The target is cytochrome c from Echinicola: MIKAALTTVLVFTYLGWGAISLPPQDDLKASIKRGEEVYKDFCITCHMPDGKGVEGTFPPLAGADFLLEKRKESIHAIKYGLSGKISVNGQTYNNTMTNLRLYDDEVADVMNYILNTWGNKSTKKVTEKEVKNIEEGKPTAK

The starting minibinder is: DDDDIEILRSMFKLLIFIIKMVRNGDDLEEIEYYFNKLRSLFDNFLKSRDKKGKKSPRYKRILSNYIETLQQQIKILEEKIKKLKKRRRR

All structures and changes in binding described here are computed predictions, not measurements.

Trial 1 is Y66A, and with it the binder is predicted to bind better. In helix 3 of the binder, Y66 hydrogen bonds to the backbone of target D41 and rests against target T45, whereas alanine makes no lasting contact. Lost contacts don't explain a gain, though the bulky ring may cost more to accommodate than it gives back. Y66A is carried forward.

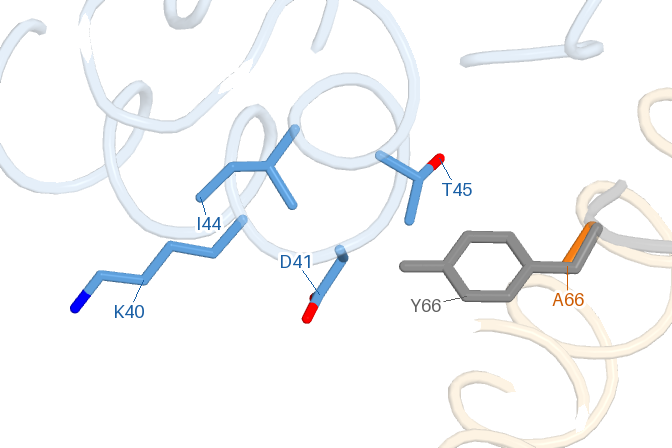
Y66A near target D41 and T45, with the old side chain in gray, the new one in orange and target residues in blue. In every panel, a dashed line is a polar contact in that particular model; the text counts only contacts that most of the models share.

With the best design so far as the baseline, I16V in trial 2 keeps predicted affinity about level. I16, in helix 1, sits against target V54. Valine, one carbon shorter and similarly branched, keeps that contact and also meets target M48, so this hydrophobic patch seems to accept either. I16 stays.

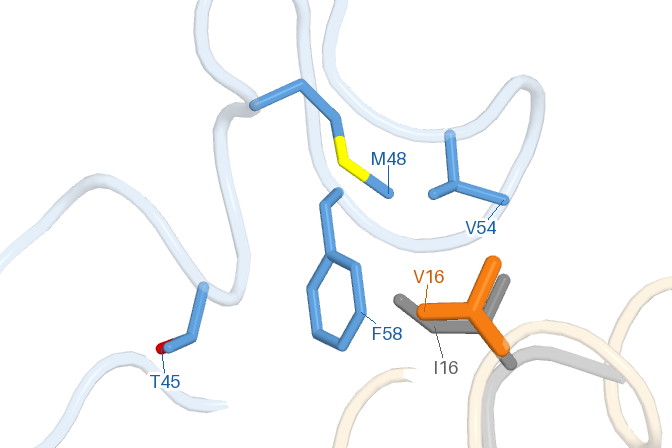
I16V beside target M48, V54 and F58.

Trial 3 puts E68D+Q73K into helix 3, which greatly weakens predicted binding. D68 preserves the salt bridge to target R101. K73 still lies against target F58 and hydrogen bonds to the T96 backbone, but loses glutamine's bond to N95. Binder Q72 gains a hydrogen bond to target T98 while binder T69 loses its own, and the binder also gives up its I19 contact with target F58 and its R23 salt bridge to target E55. The shorter acid or the new positive charge may shift the fit, but their effects can't be separated. Neither is kept.

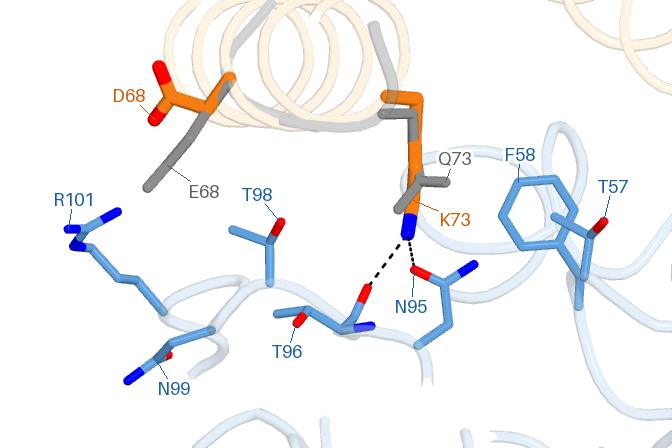
E68D+Q73K with target F58, N95, T96, T98 and R101.

Bearing I16Y in trial 4, the binder is predicted to bind far less strongly. Where isoleucine meets only target V54, tyrosine also reaches T45 and F58 and hydrogen bonds to the T45 backbone. However, binder I19 comes off target T57 and F58, and binder N65 loses its hydrogen bond to target R101. The ring is probably too large here, making its own contacts at the expense of the overall fit. The change is dropped.

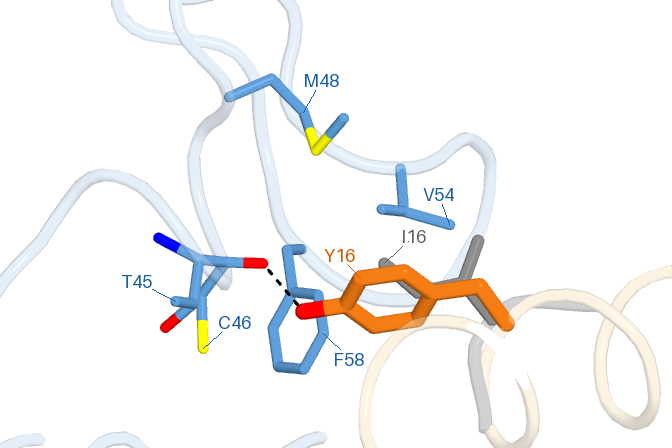
I16Y among target T45, V54 and F58.

If I16L is made, as in trial 5, the binder is expected to bind about equally well. Leucine leans on target F58 instead of V54. Binder I19 loses F58, binder R23 loses its salt bridge to target E55, and binder Q72 slips off target T98, all at little apparent cost. Position 16 seems to accept aliphatic side chains of several shapes, and isoleucine remains.

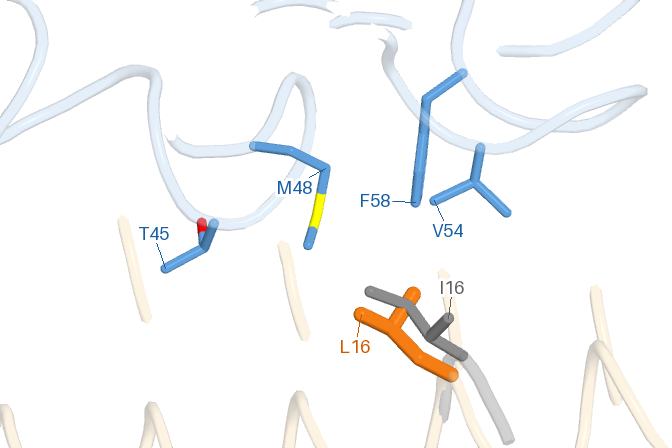
I16L next to target V54 and F58.

Against the best design so far, R58M in trial 6 lowers predicted affinity. From helix 3, R58 forms salt bridges with target D41 and E106, while methionine only grazes F42 and E106. An uncharged side chain cannot pair with those acids, which is the likely reason for the loss. R58 is retained.

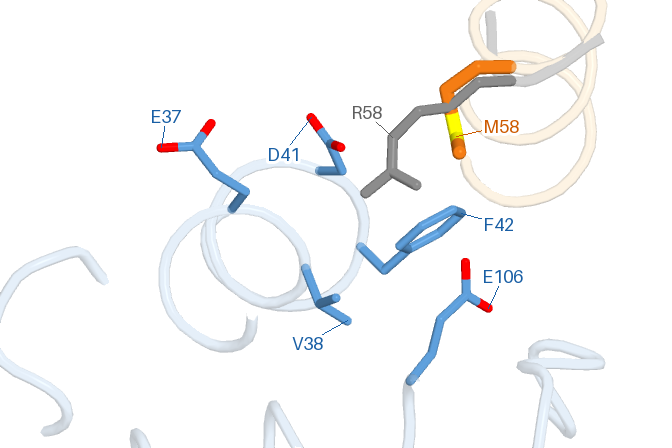
R58M facing target D41, F42 and E106.

Trial 7, R23D+Q73M, sharply weakens modelled binding. In helix 1, R23 lies against target E55 and forms a salt bridge with it, but aspartate just brushes T57. M73 keeps the contact with target F58 while losing the hydrogen bonds to N95 and the T96 backbone. Binder I19 also leaves F58, binder Q72 leaves T96, and binder N65 loses its bond to target R101. An acid near E55 could be repelled, or the polar end of Q73 could be missed, or both. The pair is discarded.

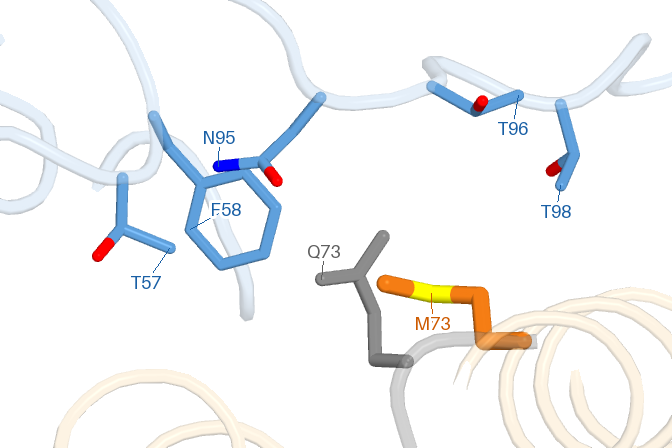
Q73M with target F58, N95 and T96.

With N65M+T69Y in trial 8, the binder is predicted to bind much less strongly. Both positions are in helix 3. N65 nestles against target F42 and L100 and hydrogen bonds to R101 and the L100 backbone, while T69 hydrogen bonds to target T98. The variant can't be placed reliably on the target, so its contacts are unknown. Crowding is a plausible cause when larger side chains replace small polar ones, but neither change can be singled out, and neither is kept.

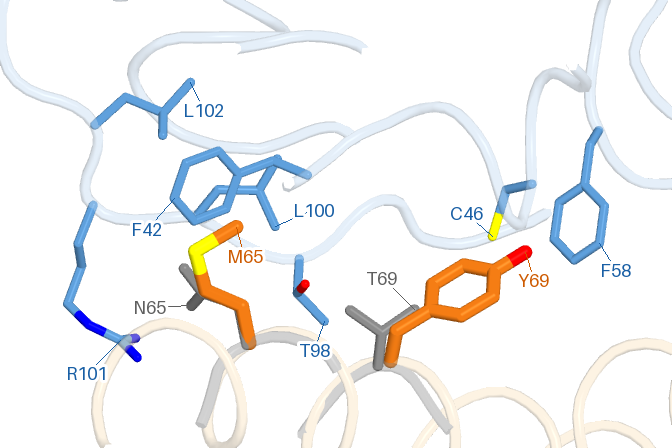
N65M+T69Y laid onto the earlier design's pose, near target F42, T98, L100 and R101.

If R23A is made, as in trial 9, predicted binding is about as good as before. Alanine gives up the salt bridge to target E55 and has no persistent contact of its own, so that bridge appears dispensable. This suggests that trial 7 suffers from the added negative charge, from Q73M or from their combination, more than from the missing arginine. R23 stays.

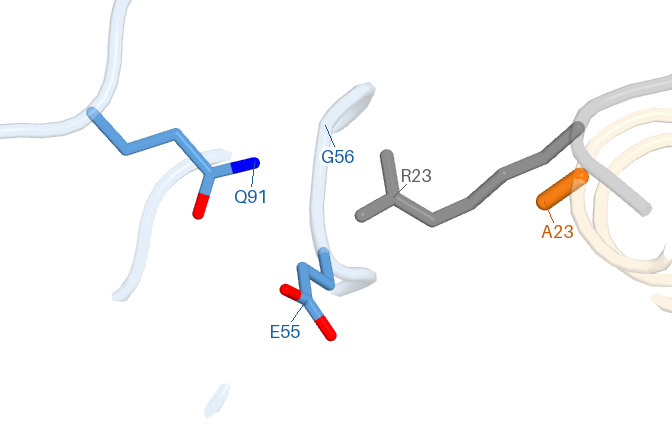
R23A near target E55 and G56.

Relative to the best design so far, F12H+R58S in trial 10 greatly lowers predicted affinity. F12, in helix 1, covers target T45 and C46, and binder R58 pairs with target D41 and E106. No dependable binding arrangement emerges for the variant. Losing the charge at 58 probably contributes, as in trial 6, while the share of the more polar histidine is unknown. Neither change is kept.

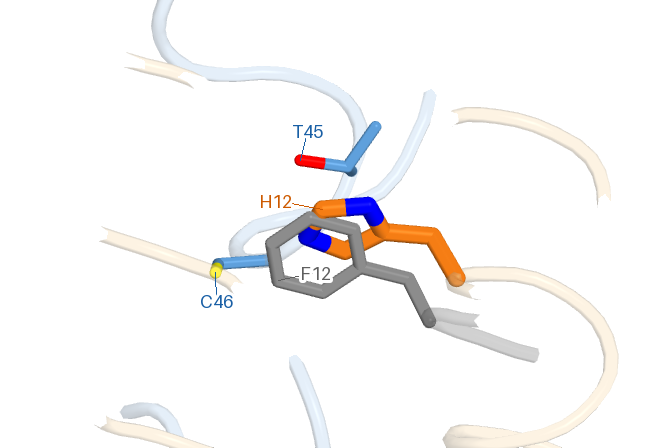
F12H beside target T45 and C46.

Trial 11 puts K20I+Q72V into the binder, which strengthens predicted binding. K20, in helix 1, only skims target V54, and isoleucine there has no steady partner. In helix 3, V72 rests on target T96 and T98 just as glutamine does, and binder E68 now settles against T98 too. Valine may suit the threonine methyl groups while having less flexibility to lose on binding, but neither change is tested alone, so the credit goes to the pair. Both are carried forward alongside Y66A.

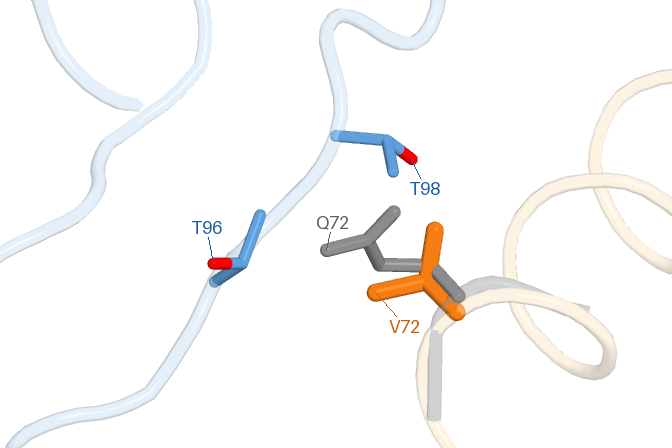
Q72V against target T96 and T98.

Trial 12, N24Q+I76L, leaves predicted binding essentially as it is. Position 24, in helix 1, has no stable target contact with either amide. Position 76, in helix 3, only brushes target N95 and T96 as isoleucine or leucine. These conservative swaps seem to give the target little to notice, and neither is adopted.

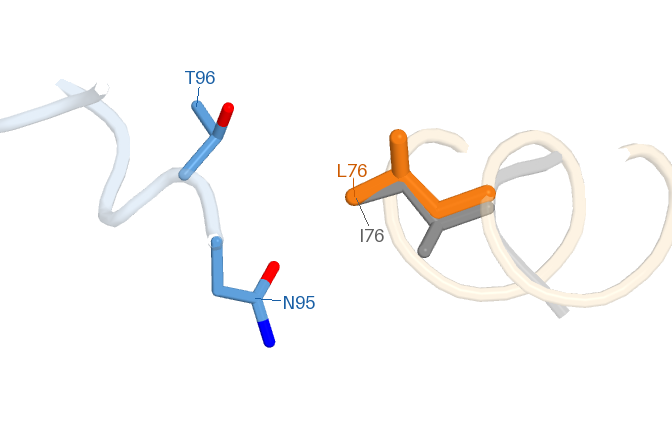
I76L near target N95 and T96.

Bearing I18L+R88A in trial 13, the binder has about the same predicted binding strength. Neither position 18 in helix 1 nor position 88 in helix 3 engages the target before or after, which fits the flat result. The original residues stay.

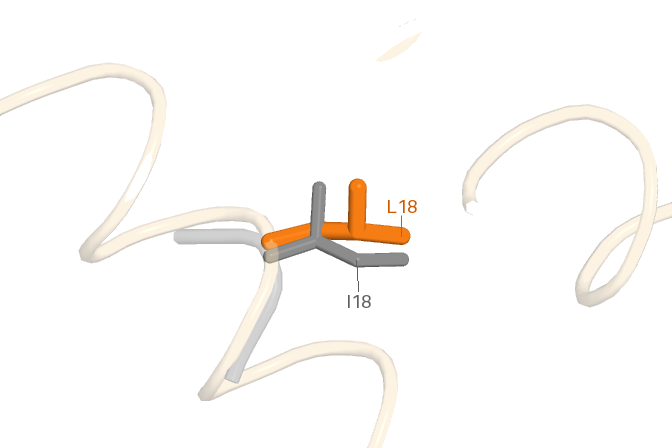
I18L, with no target residue close enough to be drawn.

If N65A is made, as in trial 14, the binder is expected to bind about equally well. Alanine still touches target F42 but loses the contact with L100 and the hydrogen bonds to its backbone and to R101. Those bonds apparently add little, perhaps because they only replace bonds to water. Their loss alone is therefore unlikely to explain trial 8. N65 remains.

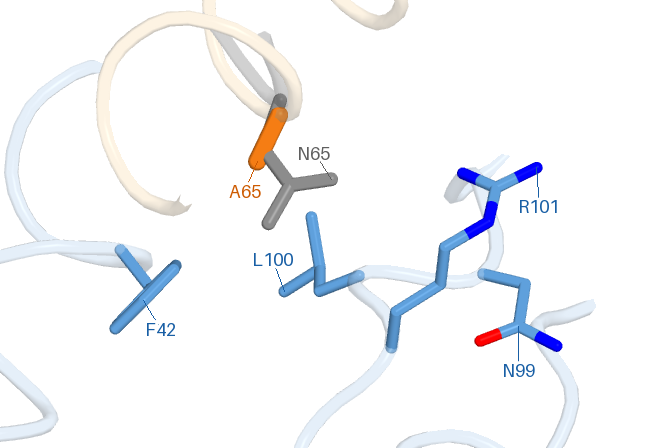
N65A with target F42, L100 and R101.

Compared with the best design so far, R39Q in trial 15 holds predicted affinity near baseline. The position is in helix 2, and neither arginine nor glutamine makes lasting contact with the target, so this charge seems unimportant for binding. The change is not taken up.

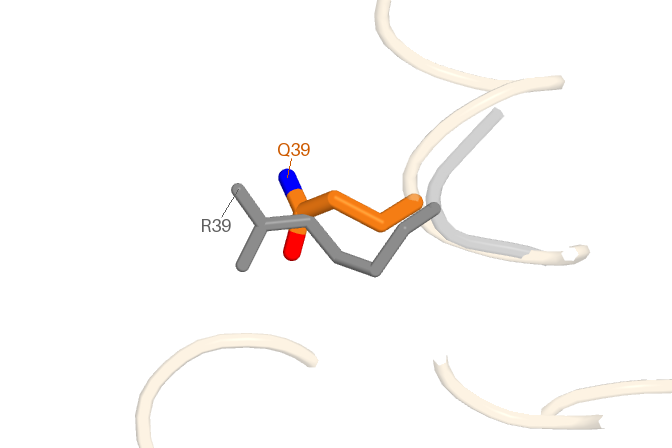
R39Q, with no target residue near enough to show.

Trial 16, D2N+F12Y, leaves modelled binding much the same. Position 2 is in a loop and doesn't hold on to the target either way. In the best design so far, F12 rests on target T45, and tyrosine keeps that contact while also reaching C46. The site appears to have room for an added hydroxyl without rewarding it. Neither change is kept.

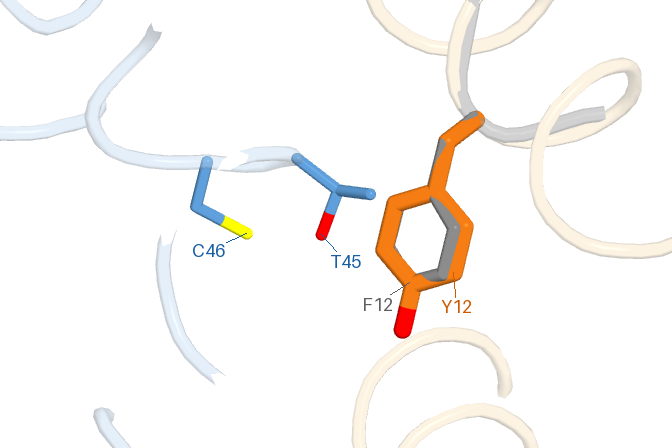
F12Y beside target T45 and C46.

Carrying N65S in trial 17, the binder is predicted to bind with roughly unchanged strength. Like alanine, serine keeps target F42 and lets go of L100 and R101, and binder F12 picks up target C46. This supports the idea that a small side chain is enough at 65. Asparagine stays.

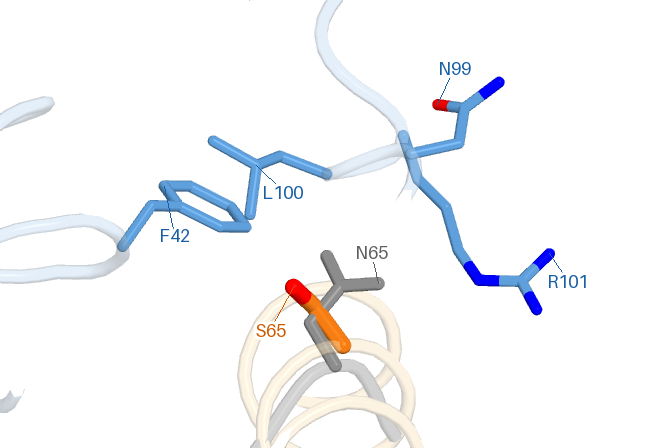
N65S near target F42, L100 and R101.

If S64P+I76T is made, as in trial 18, the binder is predicted to bind far worse. S64 lightly touches target R101, and binder I76 skims target N95 and T96. Neither replacement holds a target contact, although binder F12 gains target C46. Such small contact changes don't explain the drop. Proline lacks a backbone NH and may distort helix 3, but a contribution from I76T can't be excluded. Both are dropped.

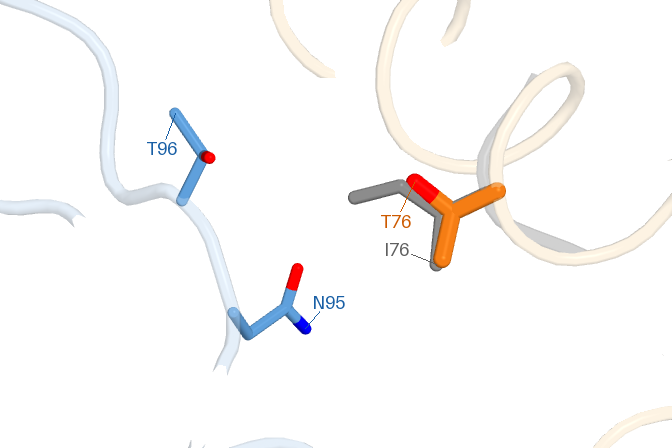
I76T near target N95 and T96.

The best design overall is Y66A+K20I+Q72V, which has a confidently modelled interface and is predicted to bind better than the start: DDDDIEILRSMFKLLIFIIIMVRNGDDLEEIEYYFNKLRSLFDNFLKSRDKKGKKSPRYKRILSNAIETLQVQIKILEEKIKKLKKRRRR

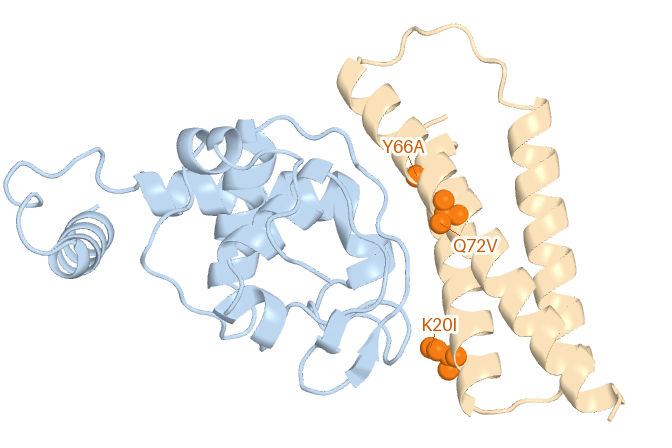
The final complex, with the target in pale blue, the binder in pale orange and the side chains changed by Y66A+K20I+Q72V as orange spheres.

For this target, the predictions favor a binder that presents helices 1 and 3, with positive charge facing the target's D41 and E106. Binder R58 has the most direct support, and binder R61 also pairs with E106. On helix 1, they favor phenylalanine or tyrosine at 12 against target T45 and a moderate aliphatic residue at 16 near target V54 and F58. On helix 3, they favor alanine over tyrosine at 66 and accept asparagine, alanine or serine at 65. Valine at 72, against target T96 and T98, does well together with isoleucine at 20. Binder Q73 looks worth keeping for its hydrogen bonds to target N95 and T96, although it is only ever replaced alongside another change, as are binder E68 and T69. Binder R9, I19, R61 and I62 line the interface but are never varied, and the R23 salt bridge appears optional.

The predictions argue against tyrosine at 16 and against removing the charge at 58. From paired changes, and so less certainly, they also argue against bulk at 65 and 69, an acid at 23 and proline within helix 3.